The surface that this nanobody covered on the bacterial Ig domain-containing protein of Pseudomonas was built around an extended, proline-rich stretch near the start of the target chain. Neighbouring strands and loops completed the patch, which offered nonpolar side chains for packing and exposed backbone groups for hydrogen bonding.

The target sequence, possibly one domain of the full protein, was: MTKENEPTQALPPQIQAPAANTTVPSPVTISGLVPLEGATVTVEDSTGKLGVAVAIGHNWSLTVVMTPGAHHISAYVSFPVVSGSTERKFVVK

The starting nanobody was: QVQLVESGGGLVQAGGSLRLSCAASGFTDSDYWMYWYRQAPGKEREWVAAIYLSNGKAEYADSVKGRFTISRDNAKNTVYLQMNSLKPEDTAVYYCYVILDRQYWGQGTQVTVSA

Modelled complex:
């Protein structure tokens, strides 16, 4: 039996910045796009939540002060429905 | 400019299989998700599957889990949707989609599953 209760269209967010494996200054702008207009994107790393951005249209952006070194973040839609995550690695100088 | 061209749709009997292709051009980075959506007559467009191009991580709508498989060939800039155990409920126009600087949709390919 095919499930009749389909989930909402909360797809994983795209991360546009920082570009993968690049070096960027702090404060870091972490930004991208979401298929679902107005979705809330949560960004985390190993230390916990770095911030939350509510998309304006499809665009989301958040600026975070980060220490120099290698960073590995995850972004996901957290509202209205939780999505899978998108990973990004970059270096902060 | 970004372009998405779907192919592989057709008429198939219930229980059959089809493989859809989405040929992409106008971008070369693989650190993005690409998506399949579908729209049945009289219904809203709905998400089917997604793939992250660089590592092949896949996500599926509950209605297609276990029956559909999304994959990619980055050398050909092509994403595939293997559809097995097809049901009449899978009848729809299937669209390839990506969102980069804006939304990009393919033209769609019709899949019709007869009883």
């Amino acid at each position: 039996m095919t499930k009749e209760n389909e989930p909402t269209q909360a797809l994983p967010p795209q991360i546009q910045a920082p570009a993968a494996n690049t070096t960027v200054p702090s404060p870091v702008t972490i930004s991208g796009l979401v298929p679902l207009e107005g979705a809330t994107v949560t960004v985390e790393d190993s230390t916990g939540k770095l911030g939350v951005a509510v998309a304006i249209g499809h665009n989301w952006s958040l600026t975070v002060v980060m220490t120099p070194g290698a960073h590995h973040i995850s972004a996901y839609v957290s509202f209205p429905v939780v999505s899978g995550s998108t990973e990004r690695k970059f270096v902060v100088k | 400019q970004v372009q998405l061209v779907e192919s592989g749709g057709g008429l198939v009997q219930a229980g059959g299989s089809l493989r859809l292709s989405c040929a992409a051009s106008g971008f070369t980075d693989s650190d993005y998700w690409m998506y399949w959506y579908r729209q049945a007559p009289g219904k809203e467009r709905e998400w089917v599957a997604a793939i992250y191009l660089s590592n092949g991580k896949a996500e599926y709508a509950d209605s297609v889990k276990g029956r559909f498989t999304i994959s990619r060939d980055n050398a050909k800039n092509t994403v595939y949707l293997q559809m097995n155990s097809l049901k009449p409920e899978d009848t729809a126009v299937y669209y390839c989609y990506v969102i980069l600087d804006r939304q990009y949709w393919g033209q769609g390919t019709q899949v019709t599953v007869s009883a």

All structures were computed, and the effect of each swap was inferred from how favorable the modelled interface looked, with nothing measured. Residues are numbered sequentially along each chain, without an antibody numbering scheme.

In the starting model, the binder's Trp33, Tyr35, Tyr37 and Trp47 lay along the target stretch from Gln9 to Gln14. The binder's third complementarity-determining region (CDR3) met target Gln14, Gln16, Leu33, Pro35 and His58, while CDR1 and CDR2 reached target Ser85, Thr86 and Arg88. Each mutant carried one swap on the best design so far, initially the starting nanobody, and was compared with that design.

The first mutant, Ile99→Leu in CDR3, was expected to reduce affinity sharply. Ile99 had packed against target Leu33, Pro35 and His58 while its backbone hydrogen-bonded to target Gln14. With leucine, no reliable binding arrangement emerged. The two side chains are equal in size, but isoleucine branches closer to the backbone and favors an extended chain, so shape may have mattered more than hydrophobicity.

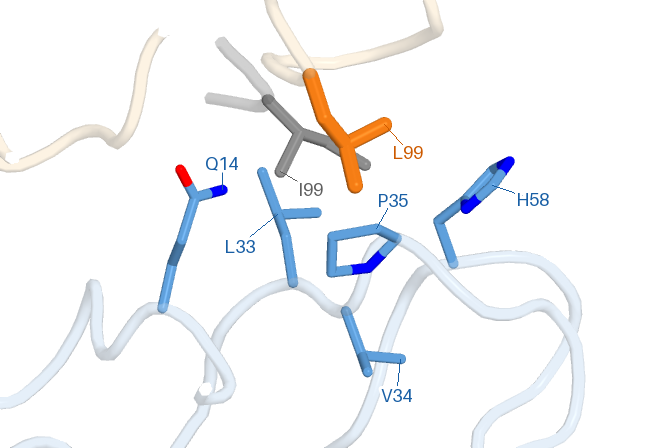
Ile99→Leu beside target Gln14, Leu33, Val34, Pro35 and His58, with the old side chain gray, the new one orange and target residues blue. Throughout, dashed lines are the polar contacts of just the one model drawn; the text follows the consensus of the predictions, so the two can differ.

Tyr32→Asn, in CDR1, also brought a large expected loss of affinity. The tyrosine had only grazed target Gln14, yet the mutant could not be placed on the target with confidence. So marginal a contact did not explain the result; a small polar side chain may have supported the loop poorly.

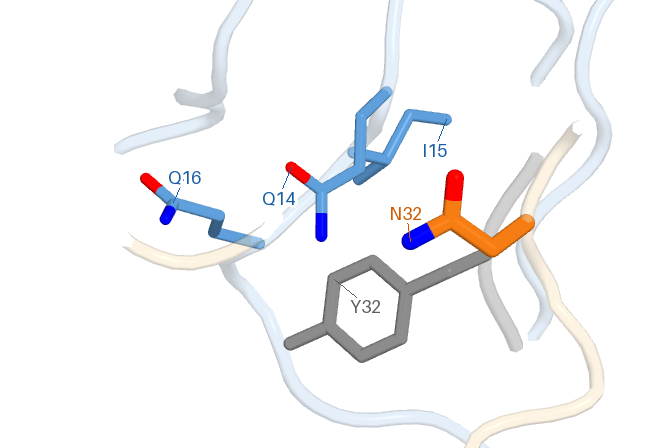
Tyr32→Asn near target Gln14, Ile15 and Gln16.

With Lys57→Trp in CDR2, predicted affinity fell steeply. The lysine had donated a hydrogen bond to the backbone of target Ser85, and the mutant had no dependable modelled complex. A rigid indole probably could not reproduce the reach of a flexible chain tipped with an amino group.

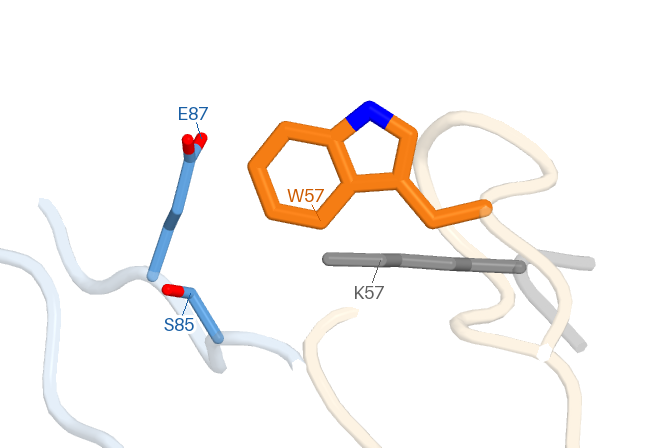
Lys57→Trp near target Ser85 and Glu87.

The swap Tyr97→Asn, at the base of CDR3, was expected to weaken binding greatly. Tyr97 had rested against target Pro35, a common pairing in which an aromatic face meets the proline ring. Asparagine offered no comparable surface, and the mutant's position on the target was uncertain.

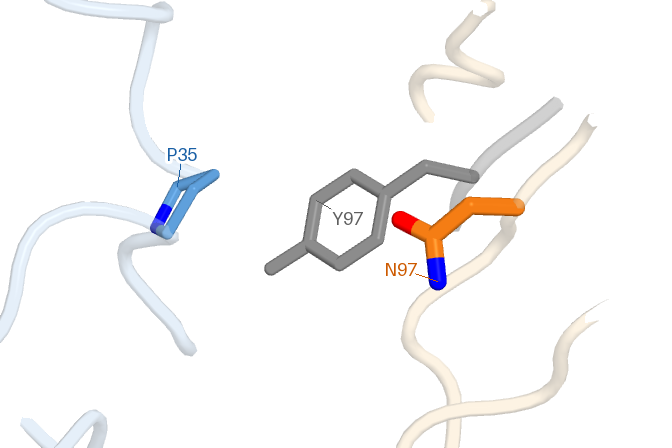
Tyr97→Asn beside target Pro35.

A large predicted drop in affinity followed Leu100→Val in CDR3. Leu100 had hydrogen-bonded to target Gln16 through its backbone, which valine could in principle also do, but no convincing complex was obtained. The contact alone gave no explanation, although a shorter side chain branching near the backbone might have altered the loop.

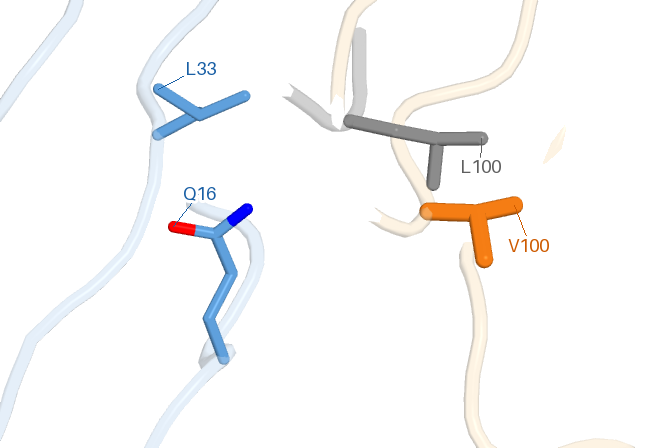
Leu100→Val near target Gln16 and Leu33.

Tyr32→Met was expected to enhance affinity, and this mutant became the best design so far. Like tyrosine, methionine merely brushed target Gln14, so no new contact accounted for the gain. Taken with the asparagine result, this suggested that the position suited a sizeable, largely nonpolar side chain, with flexible methionine perhaps settling more easily into CDR1.

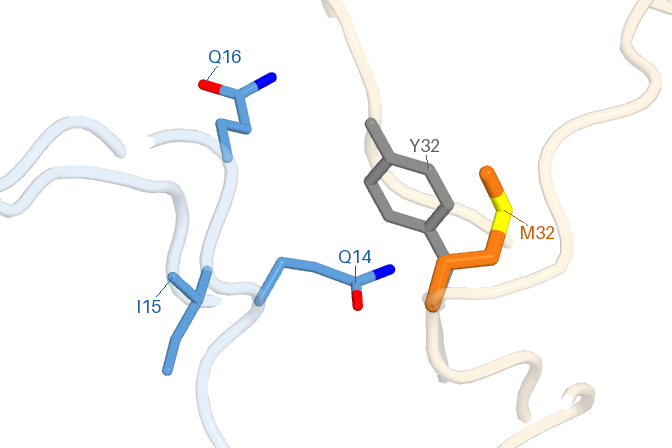
Tyr32→Met near target Gln14, Ile15 and Gln16.

Ile99→Leu, tried again with Met32 in place, was expected to reduce affinity. Leucine kept the packing against target Leu33 and His58 and added Val34 and Pro35. However, the backbone hydrogen bonds from binder residue 99 to target Gln14 and from binder Leu100 to target Gln16 both disappeared. The broader packing seemed to come at the cost of aligning CDR3 with the target strand.

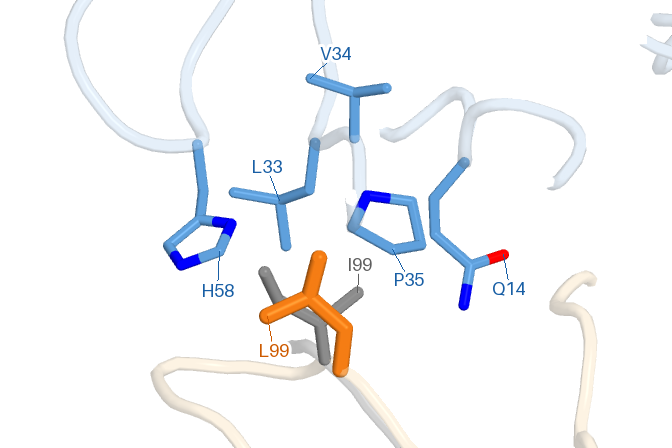
Ile99→Leu in the Met32 design, with target Gln14, Leu33, Val34, Pro35 and His58.

For Gln103→Glu in CDR3, the expectation was enhanced affinity, and the swap was carried forward alongside Met32. Glutamate packed against target His58 and hydrogen-bonded to it, just as glutamine had. A carboxylate is a strong acceptor and may have suited the histidine better, especially if the ring carried some positive charge. Elsewhere, binder Asp31 gained packing against target Ala20 and recovered a backbone hydrogen bond to target Arg88, so the benefit need not have been local.

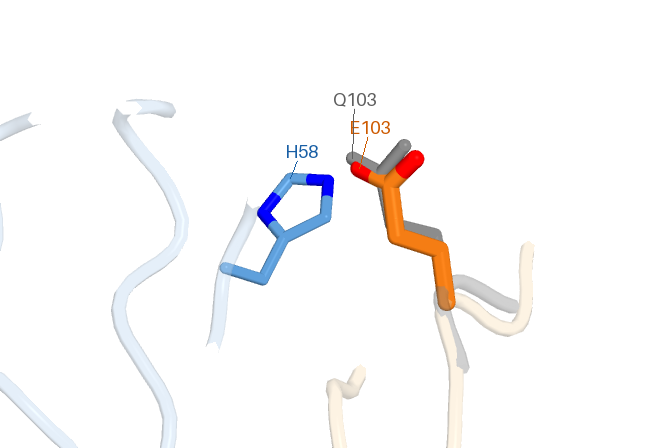
Gln103→Glu beside target His58.

In the design carrying Met32 and Glu103, Ile99→Leu was expected to reduce affinity severely. This time the backbone bond to target Gln14 survived, and leucine added target Val34 to the existing packing. Binder Asp31 exchanged its Ala20 contact and its backbone bond to Arg88 for a salt bridge with that arginine, and binder Lys57 gained a hydrogen bond to target Ser85. Binder Tyr35, however, lost its bond to the backbone of target Pro12. Leucine had thus fared worse in every background, apparently because its shape unsettled the wider interface.

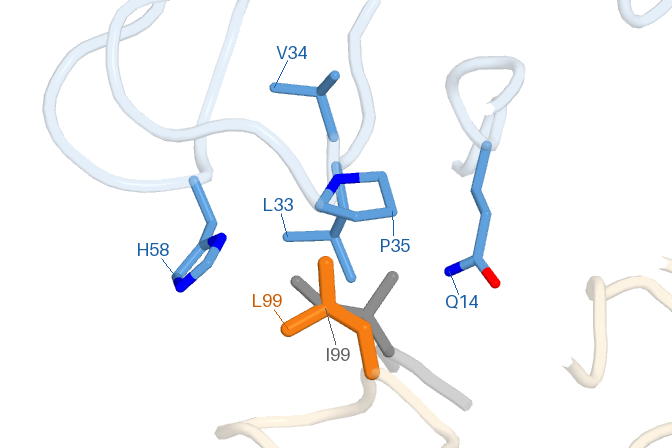
Ile99→Leu in the Met32 and Glu103 design, with target Gln14, Leu33, Val34, Pro35 and His58.

Lys57→His lowered the expected affinity. The bond to the backbone of target Ser85 vanished, and histidine found no lasting contact in its place. Although histidine can donate a hydrogen bond, it was probably too short or too constrained to make this one.

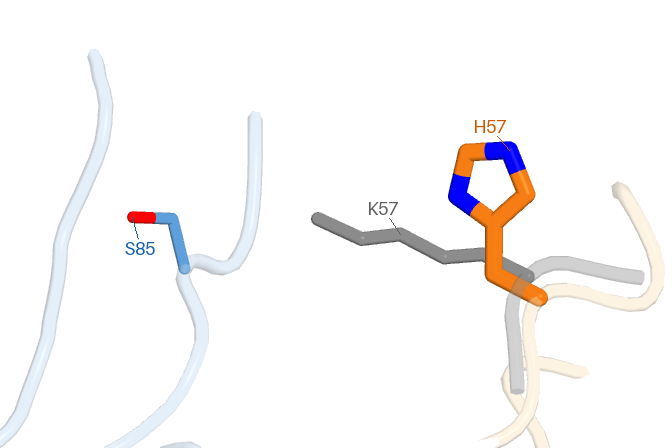
Lys57→His near target Ser85.

Asp31→Glu, in CDR1, was expected to enhance affinity and joined Met32 and Glu103 in the best design so far. Glutamate retained the packing against target Ala20 but lost the backbone hydrogen bond to target Arg88. Its extra methylene group may have let the acid sit more comfortably at the edge of the site, but the contacts themselves did not explain the improvement.

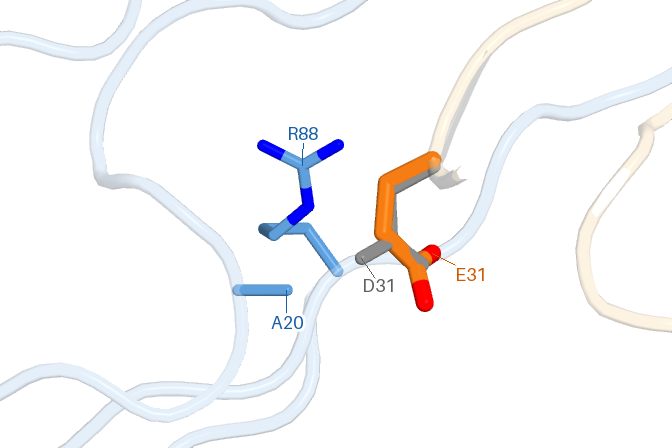
Asp31→Glu near target Ala20 and Arg88.

The mutant bearing Trp33→Leu in CDR1 was predicted to bind far more weakly. Trp33 had packed against target Pro12 and Gln14, bonded to Gln14 through its backbone and made another hydrogen bond to target Thr86. Leucine has neither the broad ring nor a side-chain donor, which may be why no well-defined complex emerged.

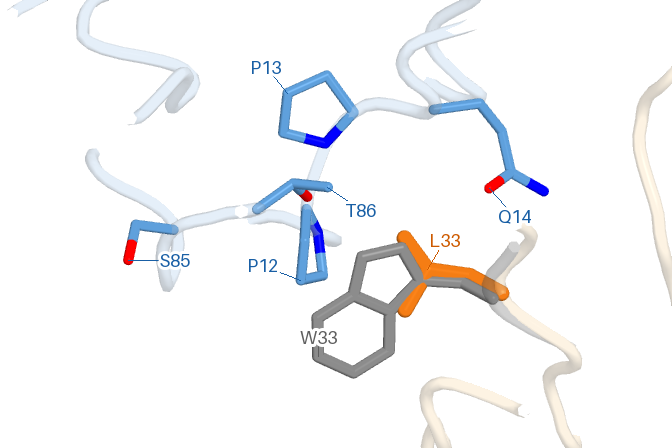
Trp33→Leu, laid onto the earlier design's pose, with target Pro12, Pro13, Gln14, Ser85 and Thr86.

Trp33→Phe likewise caused a large expected reduction in affinity, and the placement of the binder was again uncertain. Phenylalanine preserved an aromatic face to offer target Pro12, but it was smaller and could not hydrogen-bond to Thr86. The site appeared to need the indole's size, its NH group or both.

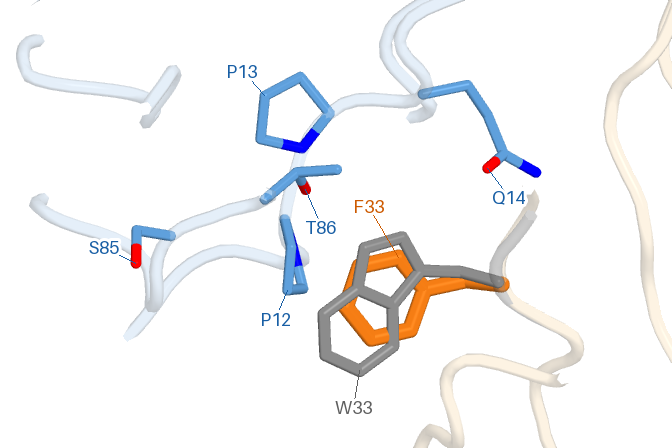
Trp33→Phe, laid onto the earlier design's pose, with target Pro12, Pro13, Gln14, Ser85 and Thr86.

Affinity was expected to fall heavily with Tyr35→Met in CDR1. Methionine still packed against target Leu11 and Pro35 but could not supply the hydrogen bond to the backbone of Pro12. Binder Glu31 traded its contact with target Ala20 for a salt bridge to Arg88, Ile99 lost its packing against target Leu33, and Leu100 lost its backbone bond to target Gln16. The tyrosine's rigid ring and hydroxyl may therefore have helped position the whole binder, a role for which the new salt bridge did not compensate.

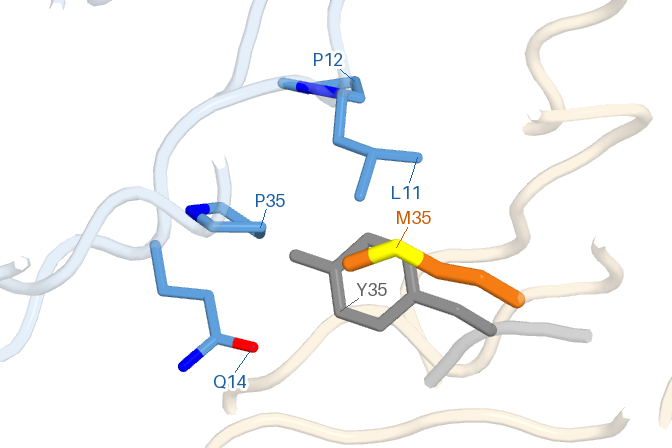
Tyr35→Met beside target Leu11, Pro12, Gln14 and Pro35.

Lys57→Leu was expected to reduce affinity. The nonpolar side chain could not bond to the backbone of target Ser85 and made no persistent contact. Together with the tryptophan and histidine mutants, it pointed to a preference for lysine's long reach and charged donor.

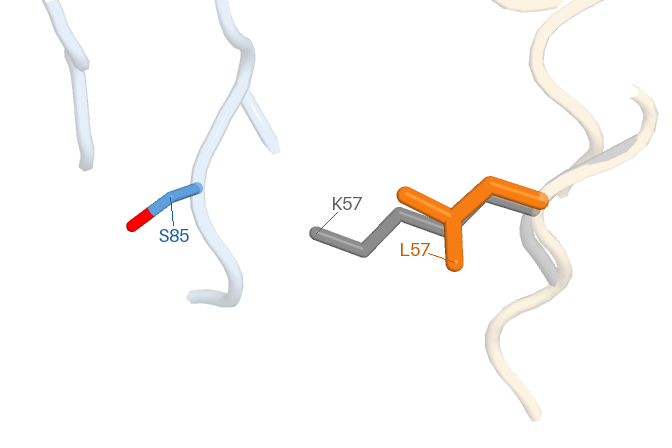
Lys57→Leu near target Ser85.

Tyr97→Phe produced a steep decline in expected affinity. Phenylalanine still packed against target Pro35, and the missing hydroxyl had made no evident bond to the target, so the contacts left the loss unexplained. Since asparagine had also fared badly, both ring and hydroxyl seemed to matter, the latter perhaps within the nanobody itself.

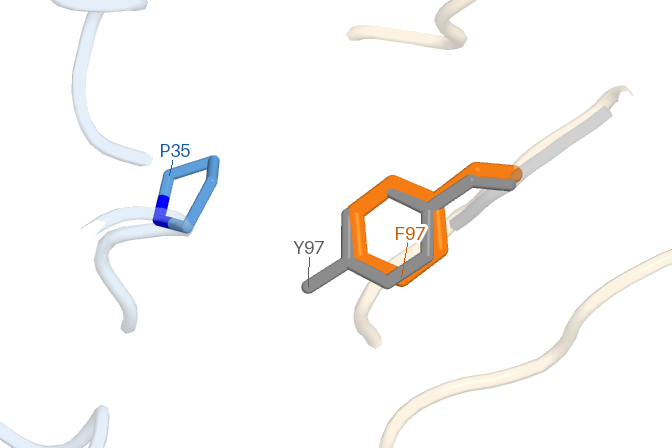
Tyr97→Phe beside target Pro35.

The best design overall combined Asp31→Glu, Tyr32→Met and Gln103→Glu. It was expected to bind far more strongly than the starting nanobody, although its interface was predicted with only moderate confidence. In its model, Glu103 still packed against target His58 but no longer hydrogen-bonded to it.

Its sequence was: QVQLVESGGGLVQAGGSLRLSCAASGFTDSEMWMYWYRQAPGKEREWVAAIYLSNGKAEYADSVKGRFTISRDNAKNTVYLQMNSLKPEDTAVYYCYVILDREYWGQGTQVTVSA

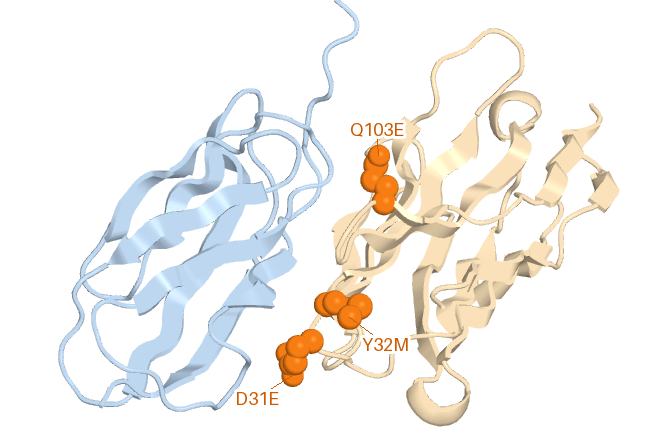
The whole final complex, with the target pale blue, the binder pale orange and the side chains that differ from the start as orange spheres.

For this target, the predictions favored preserving an aromatic centre with precisely placed polar groups: binder Trp33 against target Pro12, Gln14 and Thr86, Tyr35 against Leu11, Pro12 and Pro35, and Tyr97 against Pro35. They favored the binder's Ile99 and Leu100 for aligning CDR3 with target Gln14 and Gln16, and its Lys57 for reaching the backbone of target Ser85. Binder Tyr37, Trp47 and Tyr52 also contacted the target but were never varied. The predicted gains came at the margins, from methionine at binder position 32 and glutamate at 31 and 103. The predictions argued against shrinking the central aromatics or removing their polar groups, changing the branching at 99 or 100, putting a small polar residue at 32, and replacing Lys57 with a ring or a nonpolar chain, and they showed that extra packing or a new salt bridge was no assurance of a better design.